The target is a hemerythrin domain-containing protein from Chitinophagaceae.

Target sequence: MEQNAVLQPFLNHLASDRQICTQLLGNIMAGKSSKTTKQAVVNFWINNLQKHMEAEEKTLIPFLVQHHFGLQYTNLLHREHNTIRVLAERLPAAQEGDYIYEAFVKLVHEHLLFEDKVIFTRIEETIPARELAQL

Starting nanobody, numbered sequentially along the chain: EVQLVESGGGLVQPGGSLTLSCAASGSISRYDEMAWYRQAPGKKRELVAGIFSDGSTNYMDSVKGRFTISRDNAKNSVYLQMNSLRAEDTAVYYCAALRLVGRVVSSYWGQGTLVTVSS

Computed backbone of the complex, before any changes:
């Protein structure tokens, strides 16, 4: 509990974004591809996910590199953030029913699962609370 | 899938030294990281030291300067030199091989070797 205090803002954003993303994916896969769904995906990017990714890139990822977390993990985070941004740039112009909304939500869903099950689990297992306090 | 067998554990007095060995059944160069973990009774398993495919290493703070991880790719072996041992180093030590493919981590673990540091 005390070890996670410094991580809590990141974990809160992750949990919230996963919940939103799962709901969006469920709606798209159920065939509810409407103007409302399109707007919800755009709002999710603008108001939630972009800020989540920027916080990780500004503070968390550099910290992990400094602490020898493993470049295979931090490089994958960077690559997926770049791919997410490329898809996100296409969201405003995409037509209702365009595959881009499904592709974006599926990618983000898998990325957030990777963060939860792999990245933060590994942080808790390999980085002492004393070092985490420097984040 | 690799099989890992640890050896070199035992009983040692405080201040003493031990070398742990981890023999792999196949090429260790295929993995992104070879690592030693330890678990004391009633505690969570914790990373002790890791060595990555690029040769870089990491150590938990309490062992830094006392422990050294190394590998020999030709012998498919990983070592942990433990010096200046303390009672708190008492634990079962596990060798692990980790590989990240896409977003999936595959991990392979040995059975462990017991290190007891006691007077």
């Amino acid at each position: 509990m005390e070890q996670n205090a410094v991580l809590q803002p990141f974990l809160n954003h992750l949990a919230s974004d996963r919940q939103i993303c799962t709901q969006l994916l469920g709606n798209i896969m159920a065939g509810k591809s409407s103007k409302t769904t399109k707007q919800a995906v755009v709002n999710f990017w603008i108001n939630n996910l972009q800020k989540h990714m920027e916080a990780e890139e500004k503070t968390l990822i550099p910290f992990l590199v400094q602490h020898h977390f493993g470049l295979q993990y931090t490089n994958l985070l960077h690559r997926e953030h770049n791919t997410i941004r490329v898809l996100a740039e296409r969201l405003p112009a995409a037509q209702e029913g365009d595959y881009i909304y499904e592709a974006f939500v599926k990618l983000v869903h898998e990325h957030l699962l990777f963060e939860d099950k792999v990245i933060f689990t590994r942080i808790e297992e390999t980085i002492p609370a004393r070092e985490l306090a420097q984040l | 899938e690799v099989q890992l067998v640890e050896s070199g554990g035992g009983l040692v007095q405080p201040g003493g030294s031990l070398t742990l060995s981890c023999a792999a059944s196949g090429s260790i160069s295929r993995y992104d990281e070879m690592a030693w973990y330890r678990q004391a009774p009633g505690k969570k398993r914790e990373l002790v030291a890791g060595i990555f495919s690029d040769g870089s290493t990491n150590y938990m703070d309490s062992v830094k300067g006392r422990f050294t991880i190394s590998r020999d790719n030709a012998k498919n072996s990983v070592y942990l030199q433990m010096n200046s041992l303390r009672a708190e180093d008492t634990a079962v030590y596990y060798c692990a091989a980790l590989r990240l493919v896409g977003r999936v981590v595959s991990s392979y673990w040995g059975q462990g070797t017991l290190v007891t540091v006691s007077s």

All structures and binding outcomes described here are computed predictions, not measurements.

In round 1, L98Y makes the predicted interaction with the target much weaker relative to the starting design, which remains the parent. Binder L98, in CDR3, only grazes target Y73 and R122, and the tyrosine variant has no reliable pose. A rigid aromatic ring may fit poorly beside these residues.

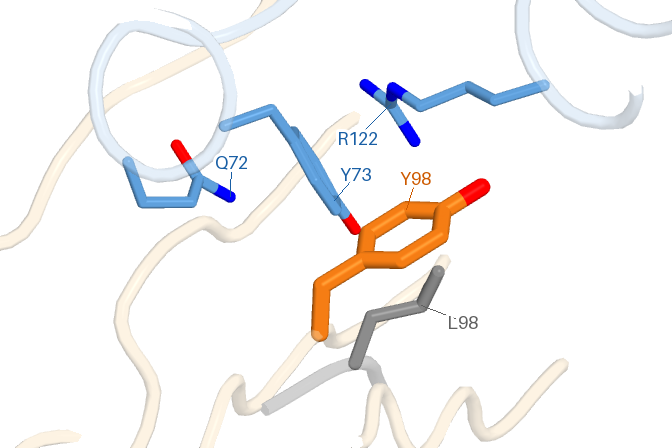
L98Y near target Q72, Y73 and R122, with the old side chain gray, the new one orange and target residues blue. Each close-up shows one of several predicted models, with close polar atoms joined by dashes; the text follows the consensus of the predictions, so the two can differ.

Round 2 tests L100H/G102M: a probable large impairment of binding. In the parent's CDR3, L100 rests against target Q72 and Y73, while G102 brushes target L76. The variant cannot be placed with confidence. A more polar residue at 100 or added bulk at 102 could be responsible.

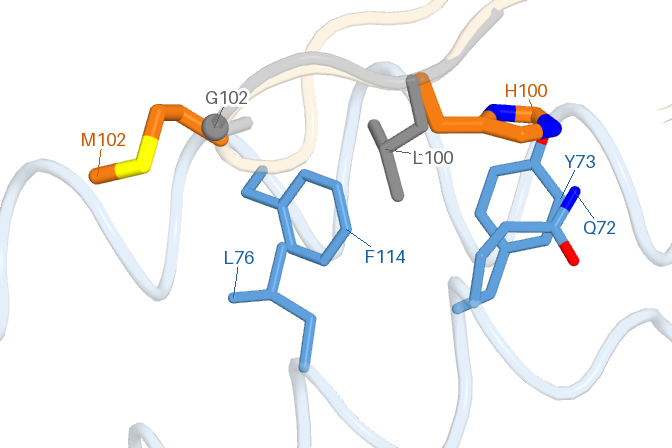
L100H/G102M overlaid on the parent's pose, with target Q72, Y73, L76 and F114.

In round 3, D32N presumably makes the nanobody a better binder than the parent, and it is carried forward. This CDR1 residue lies against target Q72 both before and after. The substitution removes a negative charge with little change in shape, but the contacts do not explain the gain.

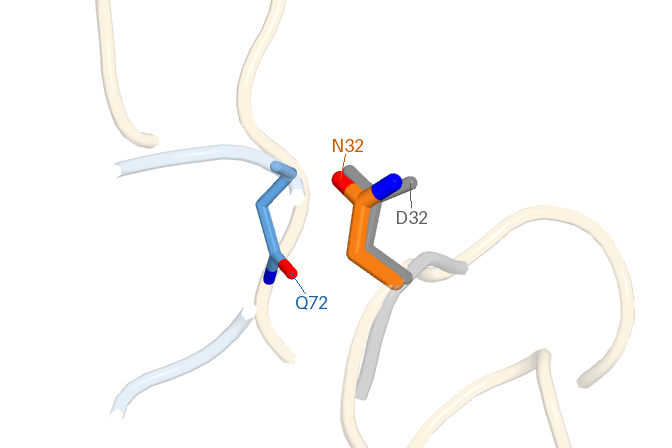
D32N beside target Q72.

When introduced in round 4, N58K improves predicted binding and joins the parent. In CDR2, N58 hydrogen-bonds to the backbone of target H68, whereas K58 packs against that residue. The longer side chain may offer enough surface to offset both the lost bond and its proximity to the positive target R122.

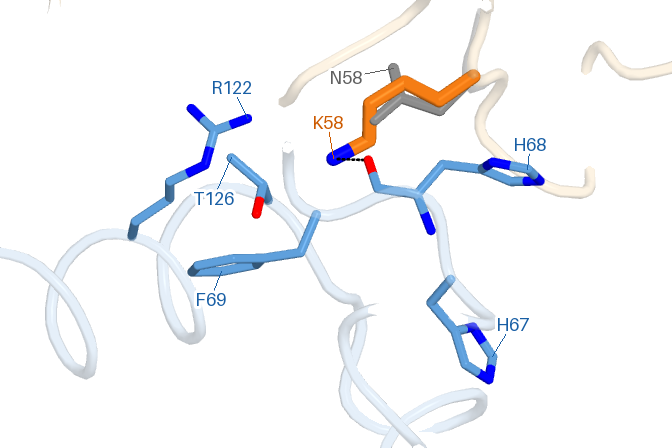
N58K with target H67, H68, F69, R122 and T126.

Following K58F/L100I in round 5, the binder is expected to hold the target far less tightly. The parent uses K58 against target H68 and L100 against target Q72 and Y73, but no dependable pose emerges for the variant. Either the ring at 58 or the branch nearer the backbone at 100 could disturb this packing.

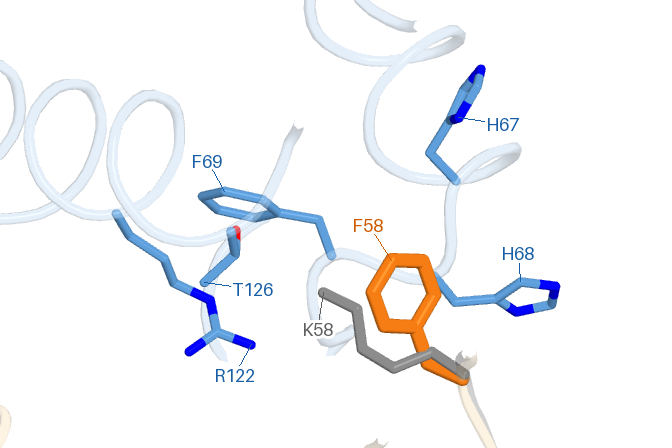
K58F overlaid on the parent's pose, with target H67, H68, F69, R122 and T126.

Relative to the parent, L98R/V105L in round 6 strengthens the modelled interaction, and both CDR3 substitutions are retained. Where binder L98 made only marginal contact, R98 forms a salt bridge with target E125, although it also lies near the like charge of target R122. Binder L105 keeps the valine's contacts with target Y73 and V118 and may fill that hydrophobic surface better. Elsewhere, binder framework residue D61 stops packing against target E131. Neither substitution is tested alone, so the gain belongs to the pair.

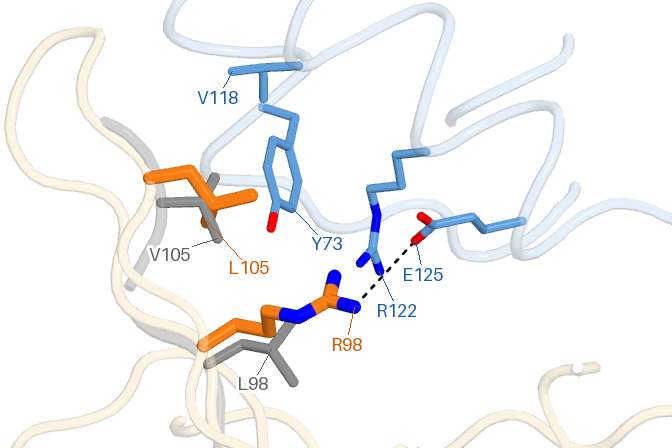
L98R/V105L with target Y73, V118, R122 and E125.

Round 7 brings T57Y: a probable impairment. Either side chain at this CDR2 position only skims target H68. Neighboring binder K58 gains a hydrogen bond to the backbone of target H67 and is no longer close to target R122, while binder framework residue L47 gains a backbone-to-backbone hydrogen bond with target E125. These apparently favorable shifts leave the loss unexplained.

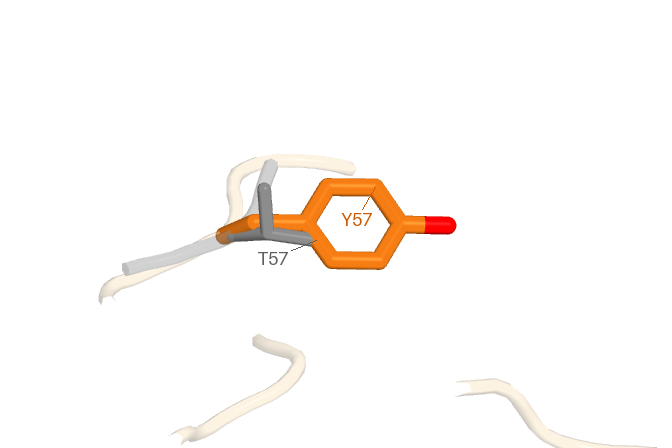
T57Y, with no target residue near enough to be drawn.

In round 8, N32D presumably leaves binding on par with the parent, which keeps N32. Contact with target Q72 persists, and binder K58 loses its proximity to target R122. Because this reverses round 3 at no evident cost, the advantage of asparagine may depend on the surrounding sequence.

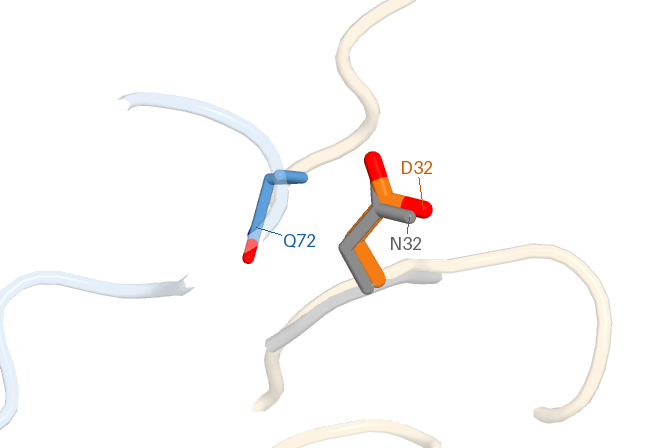
N32D beside target Q72.

Introduced in round 9, E33Q severely impairs predicted binding. Binder E33, in CDR1, forms a salt bridge with target R122, and the glutamine variant has no trustworthy pose. Glutamine is nearly the same size as glutamate but neutral, which points to the negative charge as the important feature.

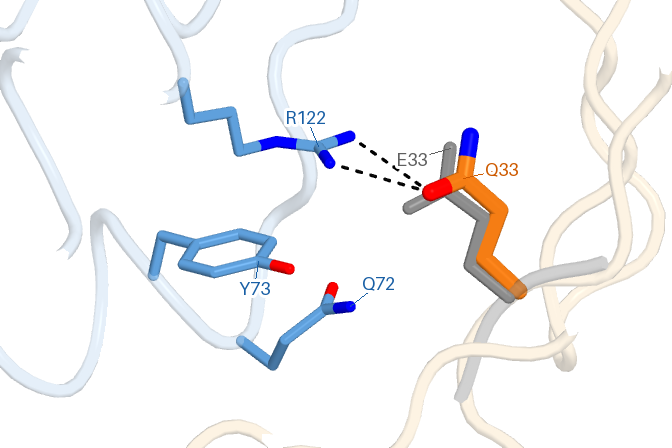
E33Q with target Q72, Y73 and R122.

After R103Y in round 10, the nanobody is expected to bind much less tightly. In CDR3, R103 lies against target E80, E110 and F114 and forms a salt bridge with E80. Tyrosine keeps all three neighbors and adds target L76, but offers E80 only a hydrogen bond. Binder F52 also picks up target F69, and binder K58 trades its proximity to target R122 for a hydrogen bond to the target H67 backbone. The extra contacts apparently cannot replace a positive charge beside two glutamates.

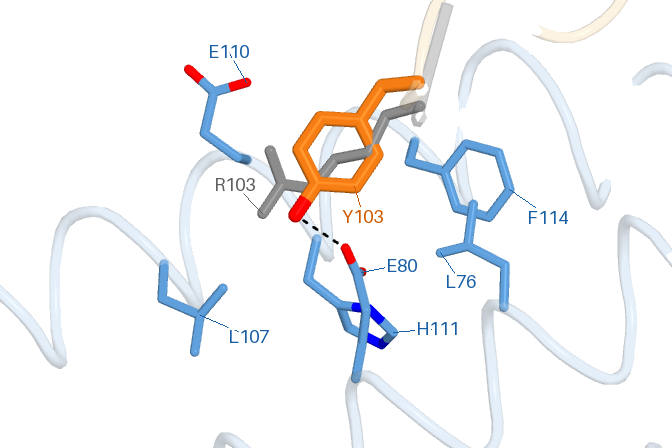
R103Y with target L76, E80, L107, E110, H111 and F114.

Compared with the parent, E33A in round 11 makes the computed interaction far weaker. Alanine has neither the reach nor the charge to pair with target R122, and the variant settles into no convincing pose, consistent with a need for that salt bridge.

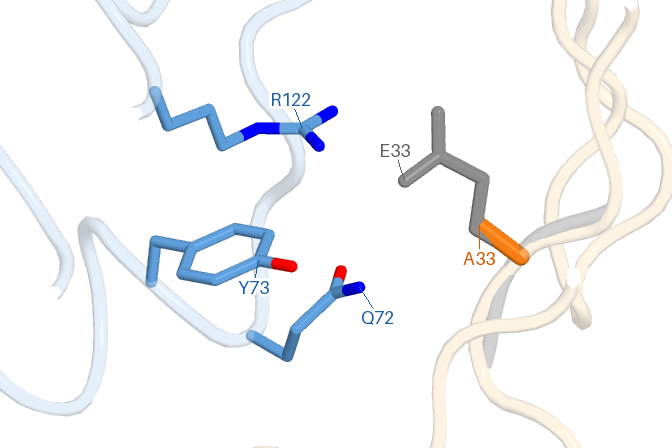
E33A overlaid on the parent's pose, with target Q72, Y73 and R122.

Round 12 tests E33Y: a probable severe impairment. The binder again cannot be positioned reliably without the glutamate that pairs with target R122. Similar-sized, smaller and larger neutral replacements all fare badly, so loss of charge is the simplest shared explanation.

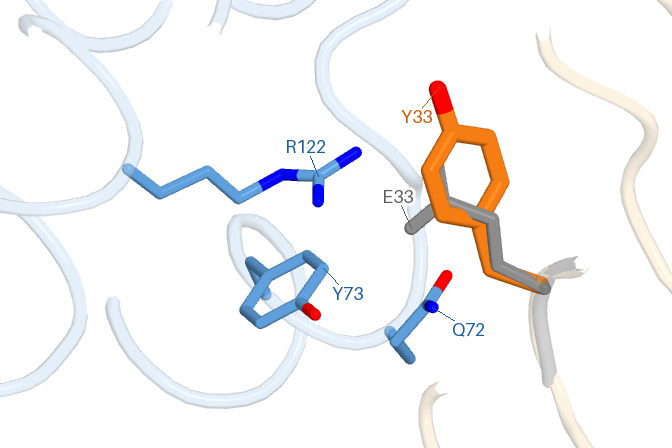
E33Y overlaid on the parent's pose, with target Q72, Y73 and R122.

In terms of predicted binding, T57Q in round 13 is level with the parent, and it is not retained. Glutamine, like threonine, makes only glancing contact with target H68. Binder K58 again gains the bond to the target H67 backbone and moves clear of target R122, with no apparent benefit.

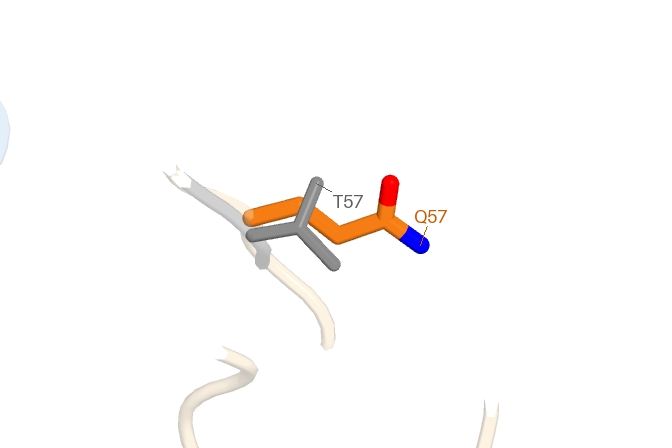
T57Q, with no target residue near enough to be drawn.

When introduced in round 14, R103Y/L105F sharply reduces predicted binding. The parent's R103 pairs with target E80 and its L105 sits on target Y73 and V118, whereas the variant has no well-defined pose. R103Y is already very damaging alone, so the effect of phenylalanine at 105 cannot be judged.

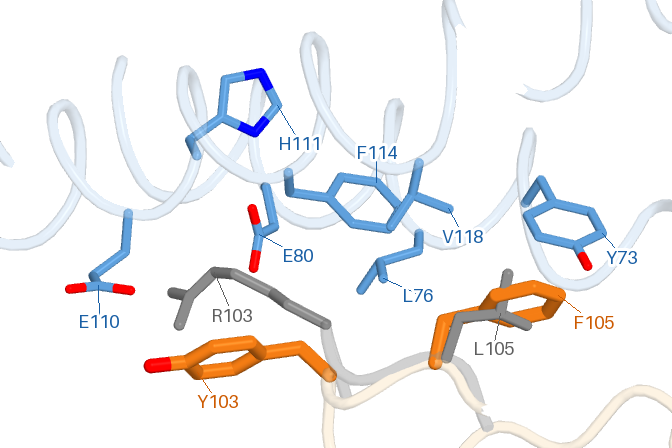
R103Y/L105F overlaid on the parent's pose, with target Y73, L76, E80, E110, H111, F114 and V118.

Following Y31F in round 15, the nanobody is expected to bind about as tightly as the parent, which keeps Y31. Neither ring at this CDR1 position makes a lasting contact with the target, so the hydroxyl probably contributes little to the interface.

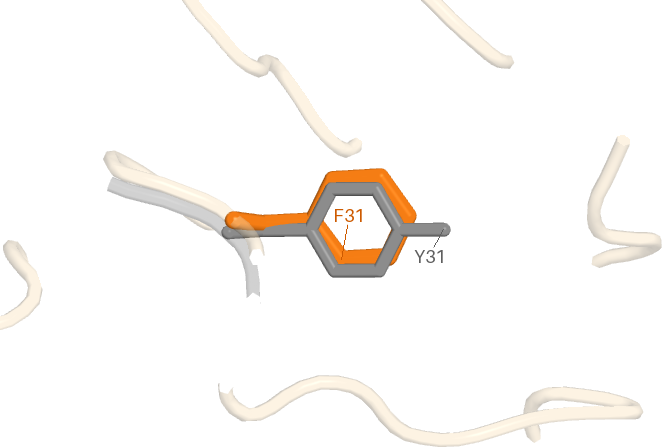
Y31F, with no target residue near enough to be drawn.

Relative to the parent, F52W in round 16 weakens the modelled interaction. Binder F52, in CDR2, rests on G70 in a target loop, and tryptophan extends the contact to target F69. Binder K58 once more exchanges its nearness to target R122 for the bond to target H67. The contacts show no clear cause, though the larger ring may sit less comfortably against the loop.

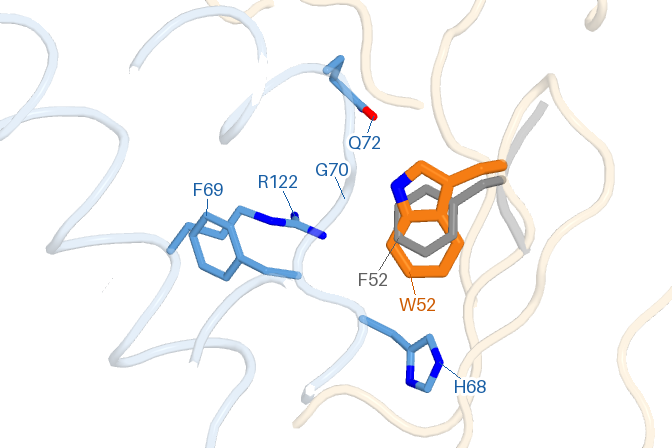
F52W with target H68, F69, G70, Q72 and R122.

In round 17, N32D/F52D presumably makes the nanobody a far poorer binder than the parent. Binder D32 still meets target Q72, but D52 loses the ring's contact with target G70 and finds no steady replacement. Since N32D alone changes little in this same parent, F52D is the likely cause.

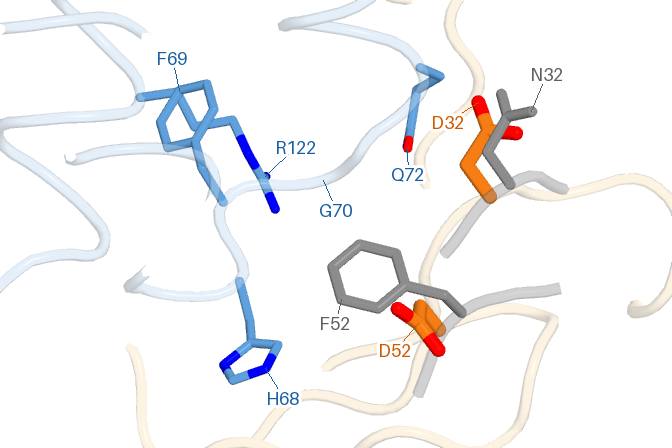
N32D/F52D with target H68, F69, G70, Q72 and R122.

The best design overall is the parent established in round 6, carrying D32N/N58K/L98R/V105L. It is predicted to bind far better than the starting nanobody, and its interface is modelled with moderate confidence.

Best sequence: EVQLVESGGGLVQPGGSLTLSCAASGSISRYNEMAWYRQAPGKKRELVAGIFSDGSTKYMDSVKGRFTISRDNAKNSVYLQMNSLRAEDTAVYYCAARRLVGRVLSSYWGQGTLVTVSS

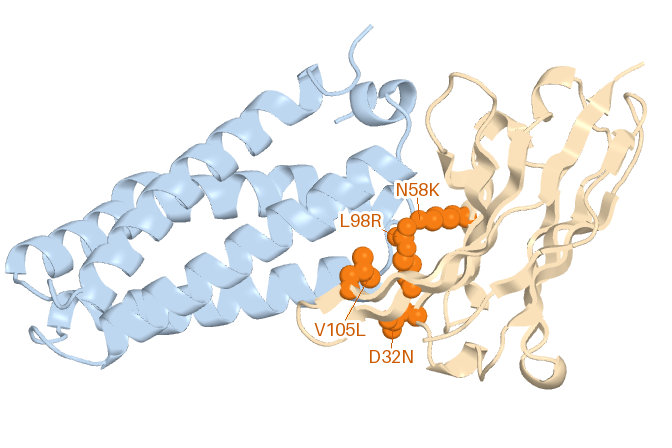
The whole final complex, with the target pale blue, the binder pale orange and the side chains that differ from the start as orange spheres.

Against this target, the predictions favor a binder with two complementary charges: glutamate at 33 facing target R122, and arginine at 103 facing target E80 and E110. They also favor arginine at 98, which reaches target E125, in combination with leucine at 105 on target Y73 and V118. Along the target loop, lysine at binder position 58 suits H68, and phenylalanine at binder position 52 suits G70. Binder L100 covers target Q72, Y73 and F114 and is reasonable to keep, although its replacements appear only in double substitutions. The preference for binder N32 is less certain, and Y31F and T57Q are tolerated.

The predictions disfavor neutral residues at binder position 33, tyrosine at 57, 98 or 103, and tryptophan or aspartate at 52. Extra contacts alone are a poor guide here, since the variants with a new ring at 52 or 103 touch more of the target yet are predicted to bind it less well.